A glutamine on one helix of the target sits in the middle of this binding site, where two loops of the starting nanobody meet it. The target is an ArsR family transcriptional regulator from Halodesulfovibrio, possibly just one domain of it. Every structure and binding outcome here comes from prediction, and nothing has been measured.

Target sequence: MTTHKLPLKMSIAQIFTDQAPRTKHHVFVELKSSYGTEKQFTRDTIENHLMSLKAVGILKAEEARLTARNELVQAYVITSFGLSKLASKLN

Starting nanobody (VHH): DVQLQASGGGSVQAGGSLRLSCVASQNLSTQTVWGWYRQVPGSQRERVALIVVGYTKYAGSVEGRFTISRDNAKNSIYLQMNNLKPEDSAVYYCRAQYVTAYWGQGTQVTVSS

Co-folded model of the target and the binder:
Amino acid sequence: MTTHKLPLKMSIAQIFTDQAPRTKHHVFVELKSSYGTEKQFTRDTIENHLMSLKAVGILKAEEARLTARNELVQAYVITSFGLSKLASKLN
Amino acid sequence: DVQLQASGGGSVQAGGSLRLSCVASQNLSTQTVWGWYRQVPGSQRERVALIVVGYTKYAGSVEGRFTISRDNAKNSIYLQMNNLKPEDSAVYYCRAQYVTAYWGQGTQVTVSS
Repeated sequence: MTTHKLPLKMSIAQIFTDQAPRTKHHVFVELKSSYGTEKQFTRDTIENHLMSLKAVGILKAEEARLTARNELVQAYVITSFGLSKLASKLN
Repeated sequence: DVQLQASGGGSVQAGGSLRLSCVASQNLSTQTVWGWYRQVPGSQRERVALIVVGYTKYAGSVEGRFTISRDNAKNSIYLQMNNLKPEDSAVYYCRAQYVTAYWGQGTQVTVSS
């Protein structure tokens, strides 16, 4: 198949359109099958995109979560502004 | 390797109704953005409606007359088209977008005055 993939940042944003809160680790796992061979595909890059999406109001911060290894990680959720803007741009 | 199959087109007199269906060959994620588009020969494809969890949007020309809906259990979306007008005549396409986009084959809708 030669179908064009979305830019990584757009696919990251799309993960949140079901309005569930997620961390960078959830995003990494979800997109690994589609982007995992790309050099840019790292948890650091994903977190930078999440912070950028928050800065422009697509996502908002939610309560931080503890991982199984007691790491405190930021969770994010889509805003109503983000949902409407992203849905239109994805189509 | 997702395939979309659109159906339900046909000929109808102005004021009539049709219901379009689009089924995916496999389960798609809840984050999938689905849409219906239409195209008249010689023109660009126009978005008619879109749906994602908890959000729908319509082209102004069809708002109040068309309704998009999603049935996740059947991997399907629908477009209920009421009070059809001759200017609604077009080939209608469904689209699903998650990471990549998938398009269905078109289904012809023809509305006679």

Numbering is sequential along each chain, without an antibody numbering scheme. The central glutamine is target Gln14, met by the binder's CDR1 and CDR3. CDR3 also reaches the target's N-terminal loop, while CDR2 and the framework lie against the helix and tail running from target Leu83 to Asn91. Each mutant is made from the best design so far and compared with it.

## Mutant 1: G35D

Binder Gly35, in CDR1, only grazes target Asn91. With aspartate in its place, predicted affinity falls, and the starting design stays.

Asp35 finds no lasting partner. Binder Val53 gains contact with target Thr17, but binder Gln31, Tyr37 and Arg47 lose interactions with target Thr17, Asn91 and Ser88, respectively. An unpaired charge where there was no side chain probably unsettles the fit.

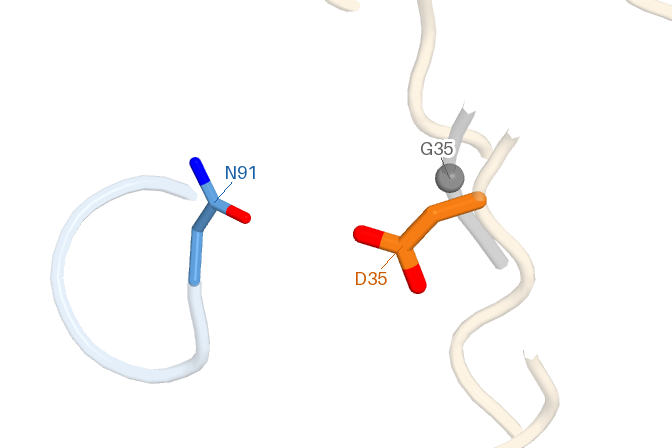
G35D near target Asn91, with the old side chain in gray, the new one in orange and target residues in blue. In every panel, a dashed line is a polar contact in that particular model; the text counts only contacts that most of the models share.

## Mutant 2: T100G

This mutation removes the side chain of binder Thr100, which rests against target Lys5 from CDR3. Predicted affinity decreases.

Gly100 merely brushes target His4 and Lys5, and a new backbone hydrogen bond from binder Val99 to target Gln14 does not make up for it. Lost packing is the likely cost, perhaps along with a more flexible loop.

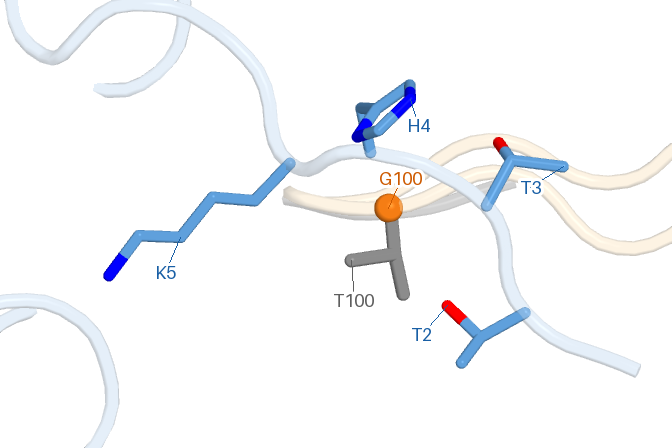
T100G beside target Thr3, His4 and Lys5.

## Mutant 3: Q31R

Binder Gln31, in CDR1, nestles against target Gln14, Ile15 and Asp18. Its backbone hydrogen-bonds to Gln14 and Thr17, and its side chain to the backbone of Ile15. Changing it to arginine makes predicted affinity fall.

Arg31 keeps the bonds to Gln14 and Ile15 and forms salt bridges with target Asp18 and Glu30. However, it loses the Thr17 bond and brings its positive charge close to target Arg22. Repulsion and extra length may outweigh the salt bridges, so the neighbors of an acidic patch deserve attention too.

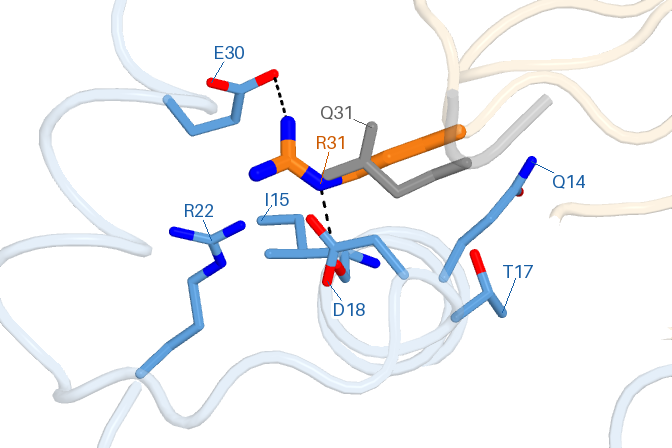
Q31R among target Gln14, Ile15, Thr17, Asp18, Arg22 and Glu30.

## Mutant 4: T100R

Binder Thr100, the CDR3 residue lying against target Lys5, becomes arginine. Predicted affinity rises, and this mutant becomes the best design so far.

Arg100 retains the Lys5 contact and adds a hydrogen bond to the backbone of target Thr3. Arginine next to lysine may look unfavorable, but both have long hydrocarbon stems that can touch while their charged tips point apart. The added reach to the target's backbone probably explains the gain.

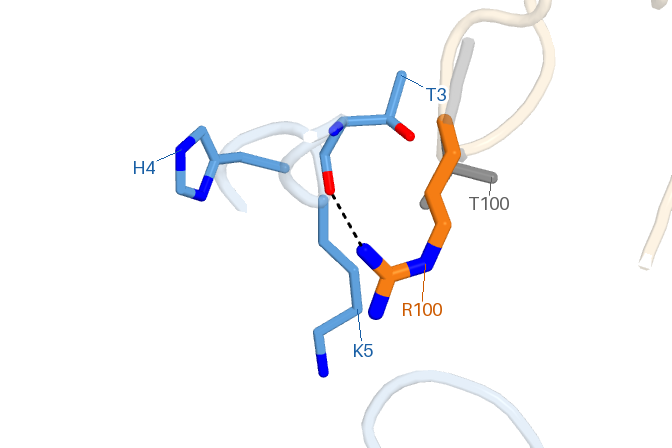
T100R beside target Thr3, His4 and Lys5.

## Mutant 5: Q31F

With T100R carried forward, phenylalanine replaces binder Gln31, which hydrogen-bonds to target Gln14, Ile15 and Thr17 and touches Asp18. Predicted affinity falls sharply.

The complex has no reliable modelled arrangement, so new contacts cannot be described. A rigid ring cannot reproduce the amide's hydrogen bond to the Ile15 backbone, and it plausibly fits poorly in such polar surroundings.

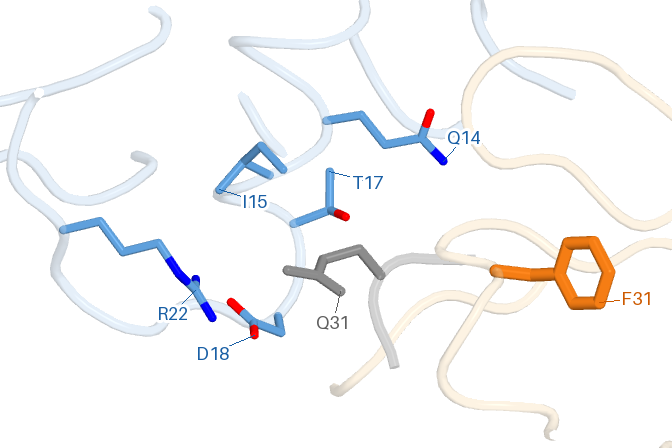
Q31F laid onto the earlier design's pose, near target Gln14, Ile15, Thr17, Asp18 and Arg22.

## Mutant 6: Q31I

Isoleucine, a branched nonpolar residue, takes the place of binder Gln31 against target Gln14, Ile15, Thr17 and Asp18. The result is a large decrease in predicted affinity.

Ile31 makes no persistent contact. Its neighbor, binder Thr32, engages target Thr17 and Asp18 instead, while binder Val33 and Tyr37 lose bonds to target Asn91, suggesting that CDR1 shifts. Both nonpolar replacements bring large predicted losses and arginine a more ordinary one, which points to a need for a side chain that can donate a hydrogen bond.

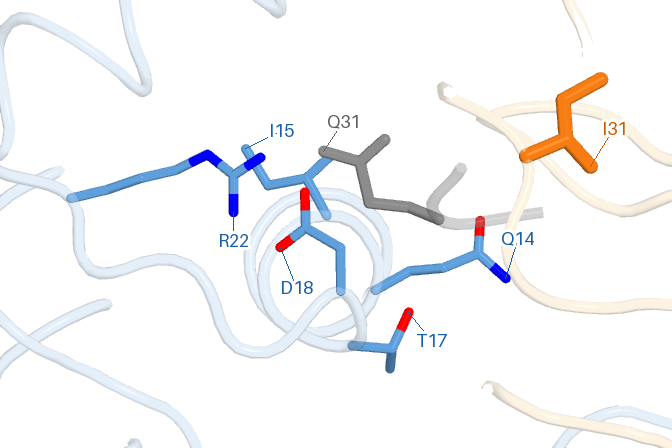
Q31I near target Gln14, Ile15, Thr17, Asp18 and Arg22.

## Mutant 7: R100I

Binder Arg100 touches target Lys5 and hydrogen-bonds to the backbone of Thr3. When it becomes isoleucine, predicted affinity decreases, so arginine stays.

Ile100 still leans on Lys5 but cannot bond to Thr3. Contacts also disappear between binder Tyr37, Val52 and Gln97 and target Asn91, Thr17 and Leu90, respectively. Taken together, the variants at this position suggest that both packing and a long polar reach contribute.

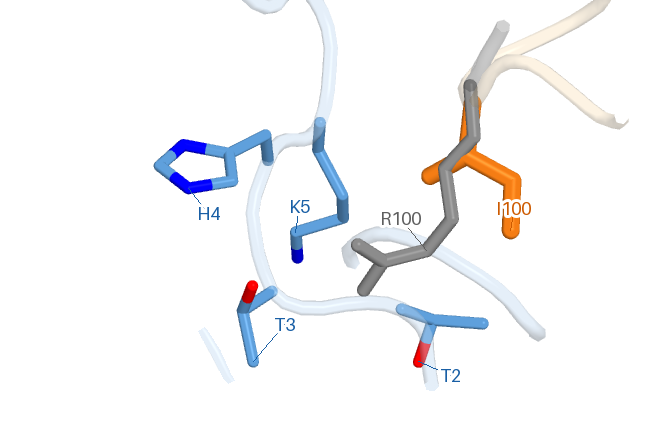
R100I beside target Thr3, His4 and Lys5.

## Mutant 8: R95N

At the base of CDR3, binder Arg95 hydrogen-bonds to the backbone of target Leu90. Shortening it to asparagine causes predicted affinity to fall.

Asn95 has no stable contact with the target, and binder Val33 and Tyr37 lose interactions with target Asn91. Binder Arg47 does gain a bond to the backbone of target Ala87. Asparagine is a capable hydrogen-bond donor, but it is probably too short to span this gap.

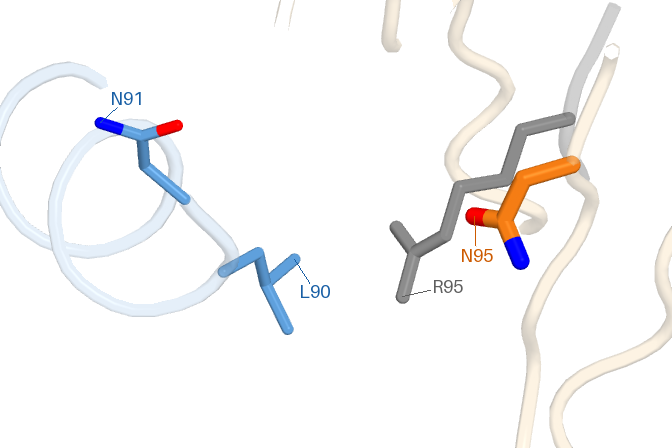
R95N near target Leu90 and Asn91.

## Mutant 9: Y55I

Binder Tyr55, in CDR2, lies across target Leu83, Ser84 and Ala87 on one face of a helix. The mutation to isoleucine brings a decrease in predicted affinity.

Ile55 reaches only Leu83. Other contacts rearrange: binder Gln31 trades its bond to target Thr17 for one to Asp18, and binder Arg47 bonds to target Asn91 as binder Val33 leaves it. A broad ring likely covers this patch of mostly small side chains better than a compact, branched residue can.

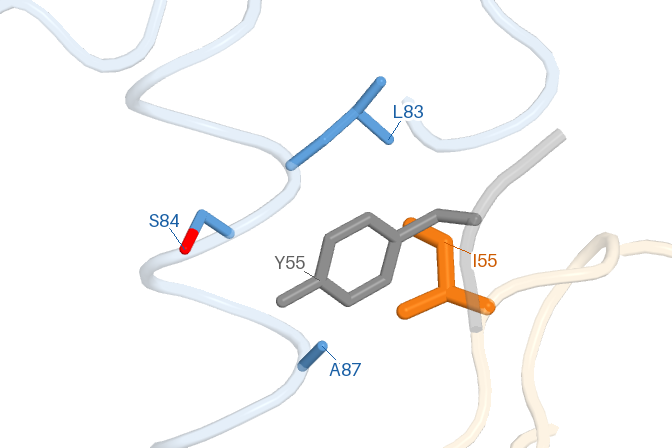
Y55I against target Leu83, Ser84 and Ala87.

## Mutant 10: A101R

Binder Ala101, in CDR3, has only a glancing contact with target Thr3. Predicted affinity falls when arginine is placed here.

Arg101 skims target Thr3 and Leu90 without gripping either. Binder Val33 gains contact with target Gln14 but loses Asn91, and binder Gln31 loses its bond to target Thr17. Unlike its neighbor at position 100, this arginine finds no hydrogen-bond partner, so it seems to add bulk and charge for little return.

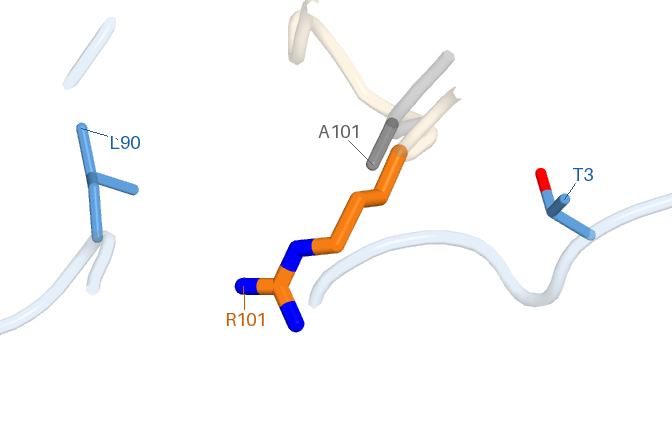
A101R near target Thr3 and Leu90.

## Mutant 11: L50E

Glutamate replaces binder Leu50, a CDR2 residue that sits against target Ala87. Predicted affinity decreases steeply.

The prediction yields no trustworthy binding pose. A likely reason is that alanine offers a carboxylate nothing to pair with, so the mutation exchanges a hydrophobic contact for a charge that is costly to shield from water.

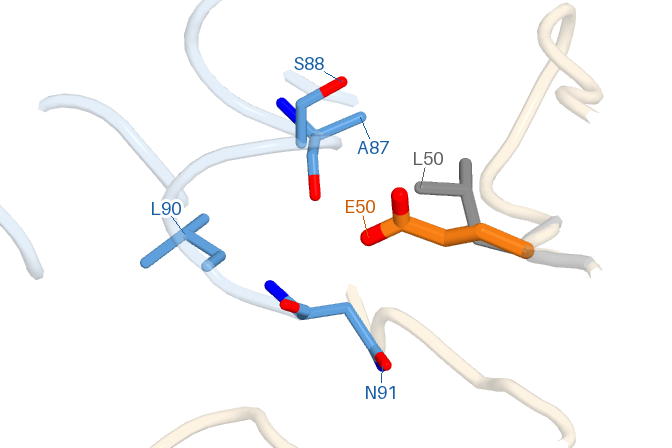
L50E laid onto the earlier design's pose, near target Ala87, Ser88, Leu90 and Asn91.

## Mutant 12: V52L

Binder Val52, in CDR2, touches target Thr17, and leucine lengthens it by one carbon. Predicted affinity increases, making this the best design so far, with both T100R and V52L.

Leu52 reaches target Ala87, and binder Gln97 gains a side-chain hydrogen bond to target Gln14. Binder Val33 and Tyr37 give up contacts with target Asn91, so those are evidently not essential in the model. The longer side chain probably fills space beside the Ala87 helix more completely.

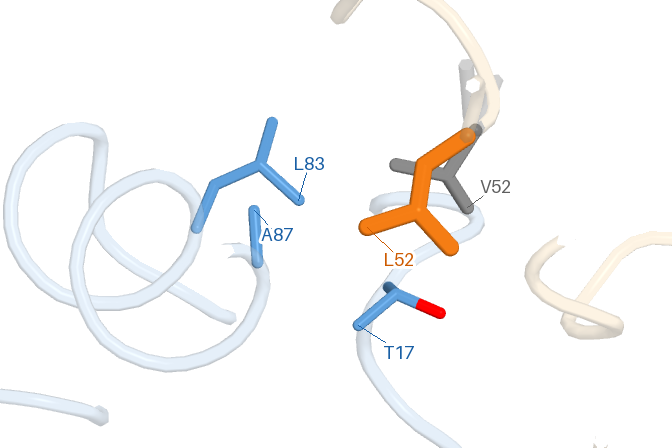
V52L among target Thr17, Leu83 and Ala87.

## Mutant 13: Q31F

In the design carrying Leu52, binder Gln31 hydrogen-bonds to target Gln14, Ile15 and Asp18. Phenylalanine is substituted in this setting, and predicted affinity falls a long way.

Once again, no dependable pose emerges. The change in CDR2 apparently does not compensate for losing the glutamine's polar interactions.

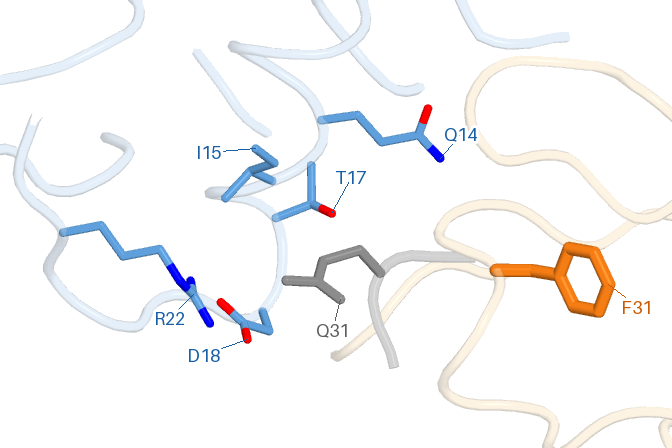
Q31F laid onto the earlier design's pose, with target Gln14, Ile15, Thr17, Asp18 and Arg22.

## Mutant 14: R95N

Binder Arg95 still bonds to the backbone of target Leu90 in the Leu52 design. On mutation to asparagine, predicted affinity decreases.

Asn95 again fails to hold the target. The contact between binder Leu52 and target Ala87 also goes, as does the side-chain bond from binder Gln97 to target Gln14. This suggests that Arg95 helps seat the wider interface.

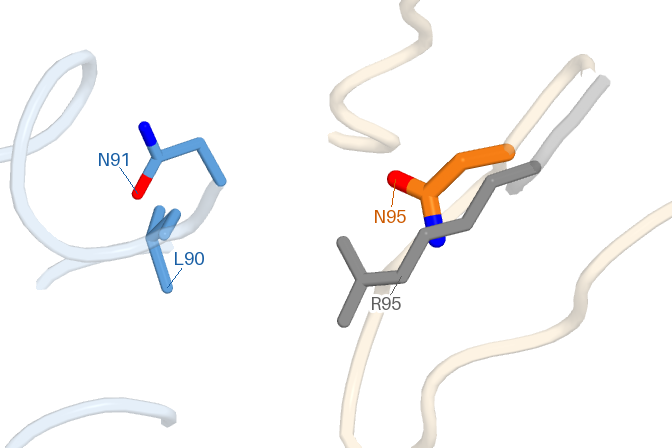
R95N beside target Leu90 and Asn91.

## Mutant 15: V33L

Binder Val33, in CDR1, makes a hydrophobic contact with target Leu90. With leucine here, predicted affinity rises, and V33L joins T100R and V52L in the best design so far.

Leu33 keeps the same partner, while binder Thr30 gains a hydrogen bond to target Asp18 and binder Arg95 settles against target Asn91. The mutated residue's own contacts do not explain the gain, though a snugger fit against Leu90 may position the neighboring loops better.

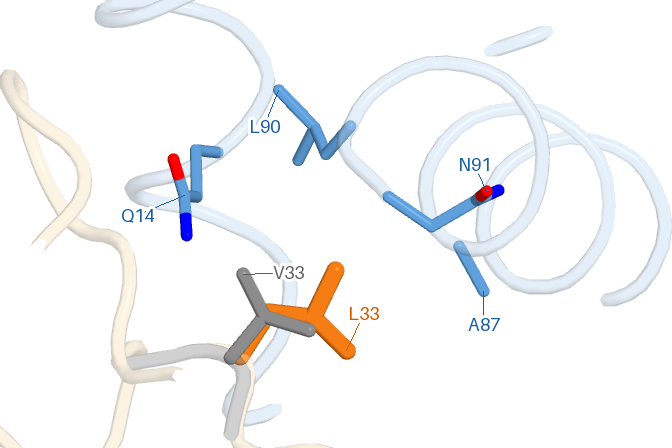
V33L among target Gln14, Ala87, Leu90 and Asn91.

## Mutant 16: Q31F

Binder Gln31 now hydrogen-bonds to target Gln14, Ile15, Thr17 and Asp18. Replacing it with phenylalanine in the Leu33 design produces a large fall in predicted affinity.

No credible pose is found here either, and glutamine stays. The same result in each background suggests a local mismatch between the ring and this polar part of the target.

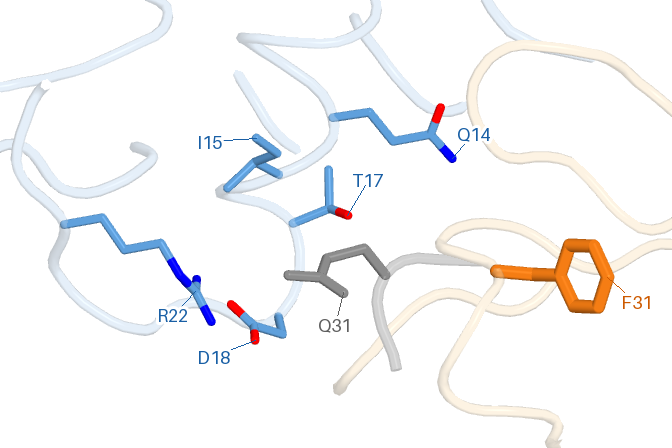
Q31F laid onto the earlier design's pose, beside target Gln14, Ile15, Thr17, Asp18 and Arg22.

## The overall best design

The best design is mutant 15, which carries V33L, V52L and T100R. Its predicted affinity is far higher than that of the starting nanobody, and its interface is modelled with confidence.

Final sequence: DVQLQASGGGSVQAGGSLRLSCVASQNLSTQTLWGWYRQVPGSQRERVALILVGYTKYAGSVEGRFTISRDNAKNSIYLQMNNLKPEDSAVYYCRAQYVRAYWGQGTQVTVSS

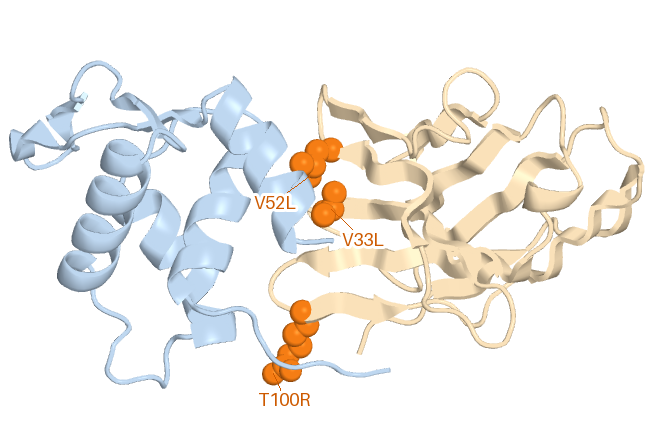
The whole final complex, with the target in pale blue, the binder in pale orange and the side chains that differ from the start as orange spheres.

## What this target wants from a binder

Around target Gln14, Ile15, Thr17 and Asp18, the predictions favor neutral hydrogen-bonding side chains, above all glutamine at binder position 31. Binder Thr30 and Gln97 support this network. Binder Tyr98 bonds to target Glu30, and binder Val99 pairs its backbone with target Leu6, although none of these supporting positions is tested by mutation.

Along target Leu83 to Leu90, the predictions favor hydrophobic coverage: leucine over valine at binder positions 33 and 52, leucine kept at 50, and the broad ring of tyrosine at 55. At binder positions 95 and 100, they favor arginine, which is long enough to reach the backbone of target Leu90 and Thr3, respectively.

The predictions disfavor nonpolar residues at binder position 31, as well as a positive charge there close to target Arg22. They also weigh against shortening the side chains at 95 and 100, and against charges that lack a partner, such as aspartate at 35, glutamate at 50 or arginine at 101.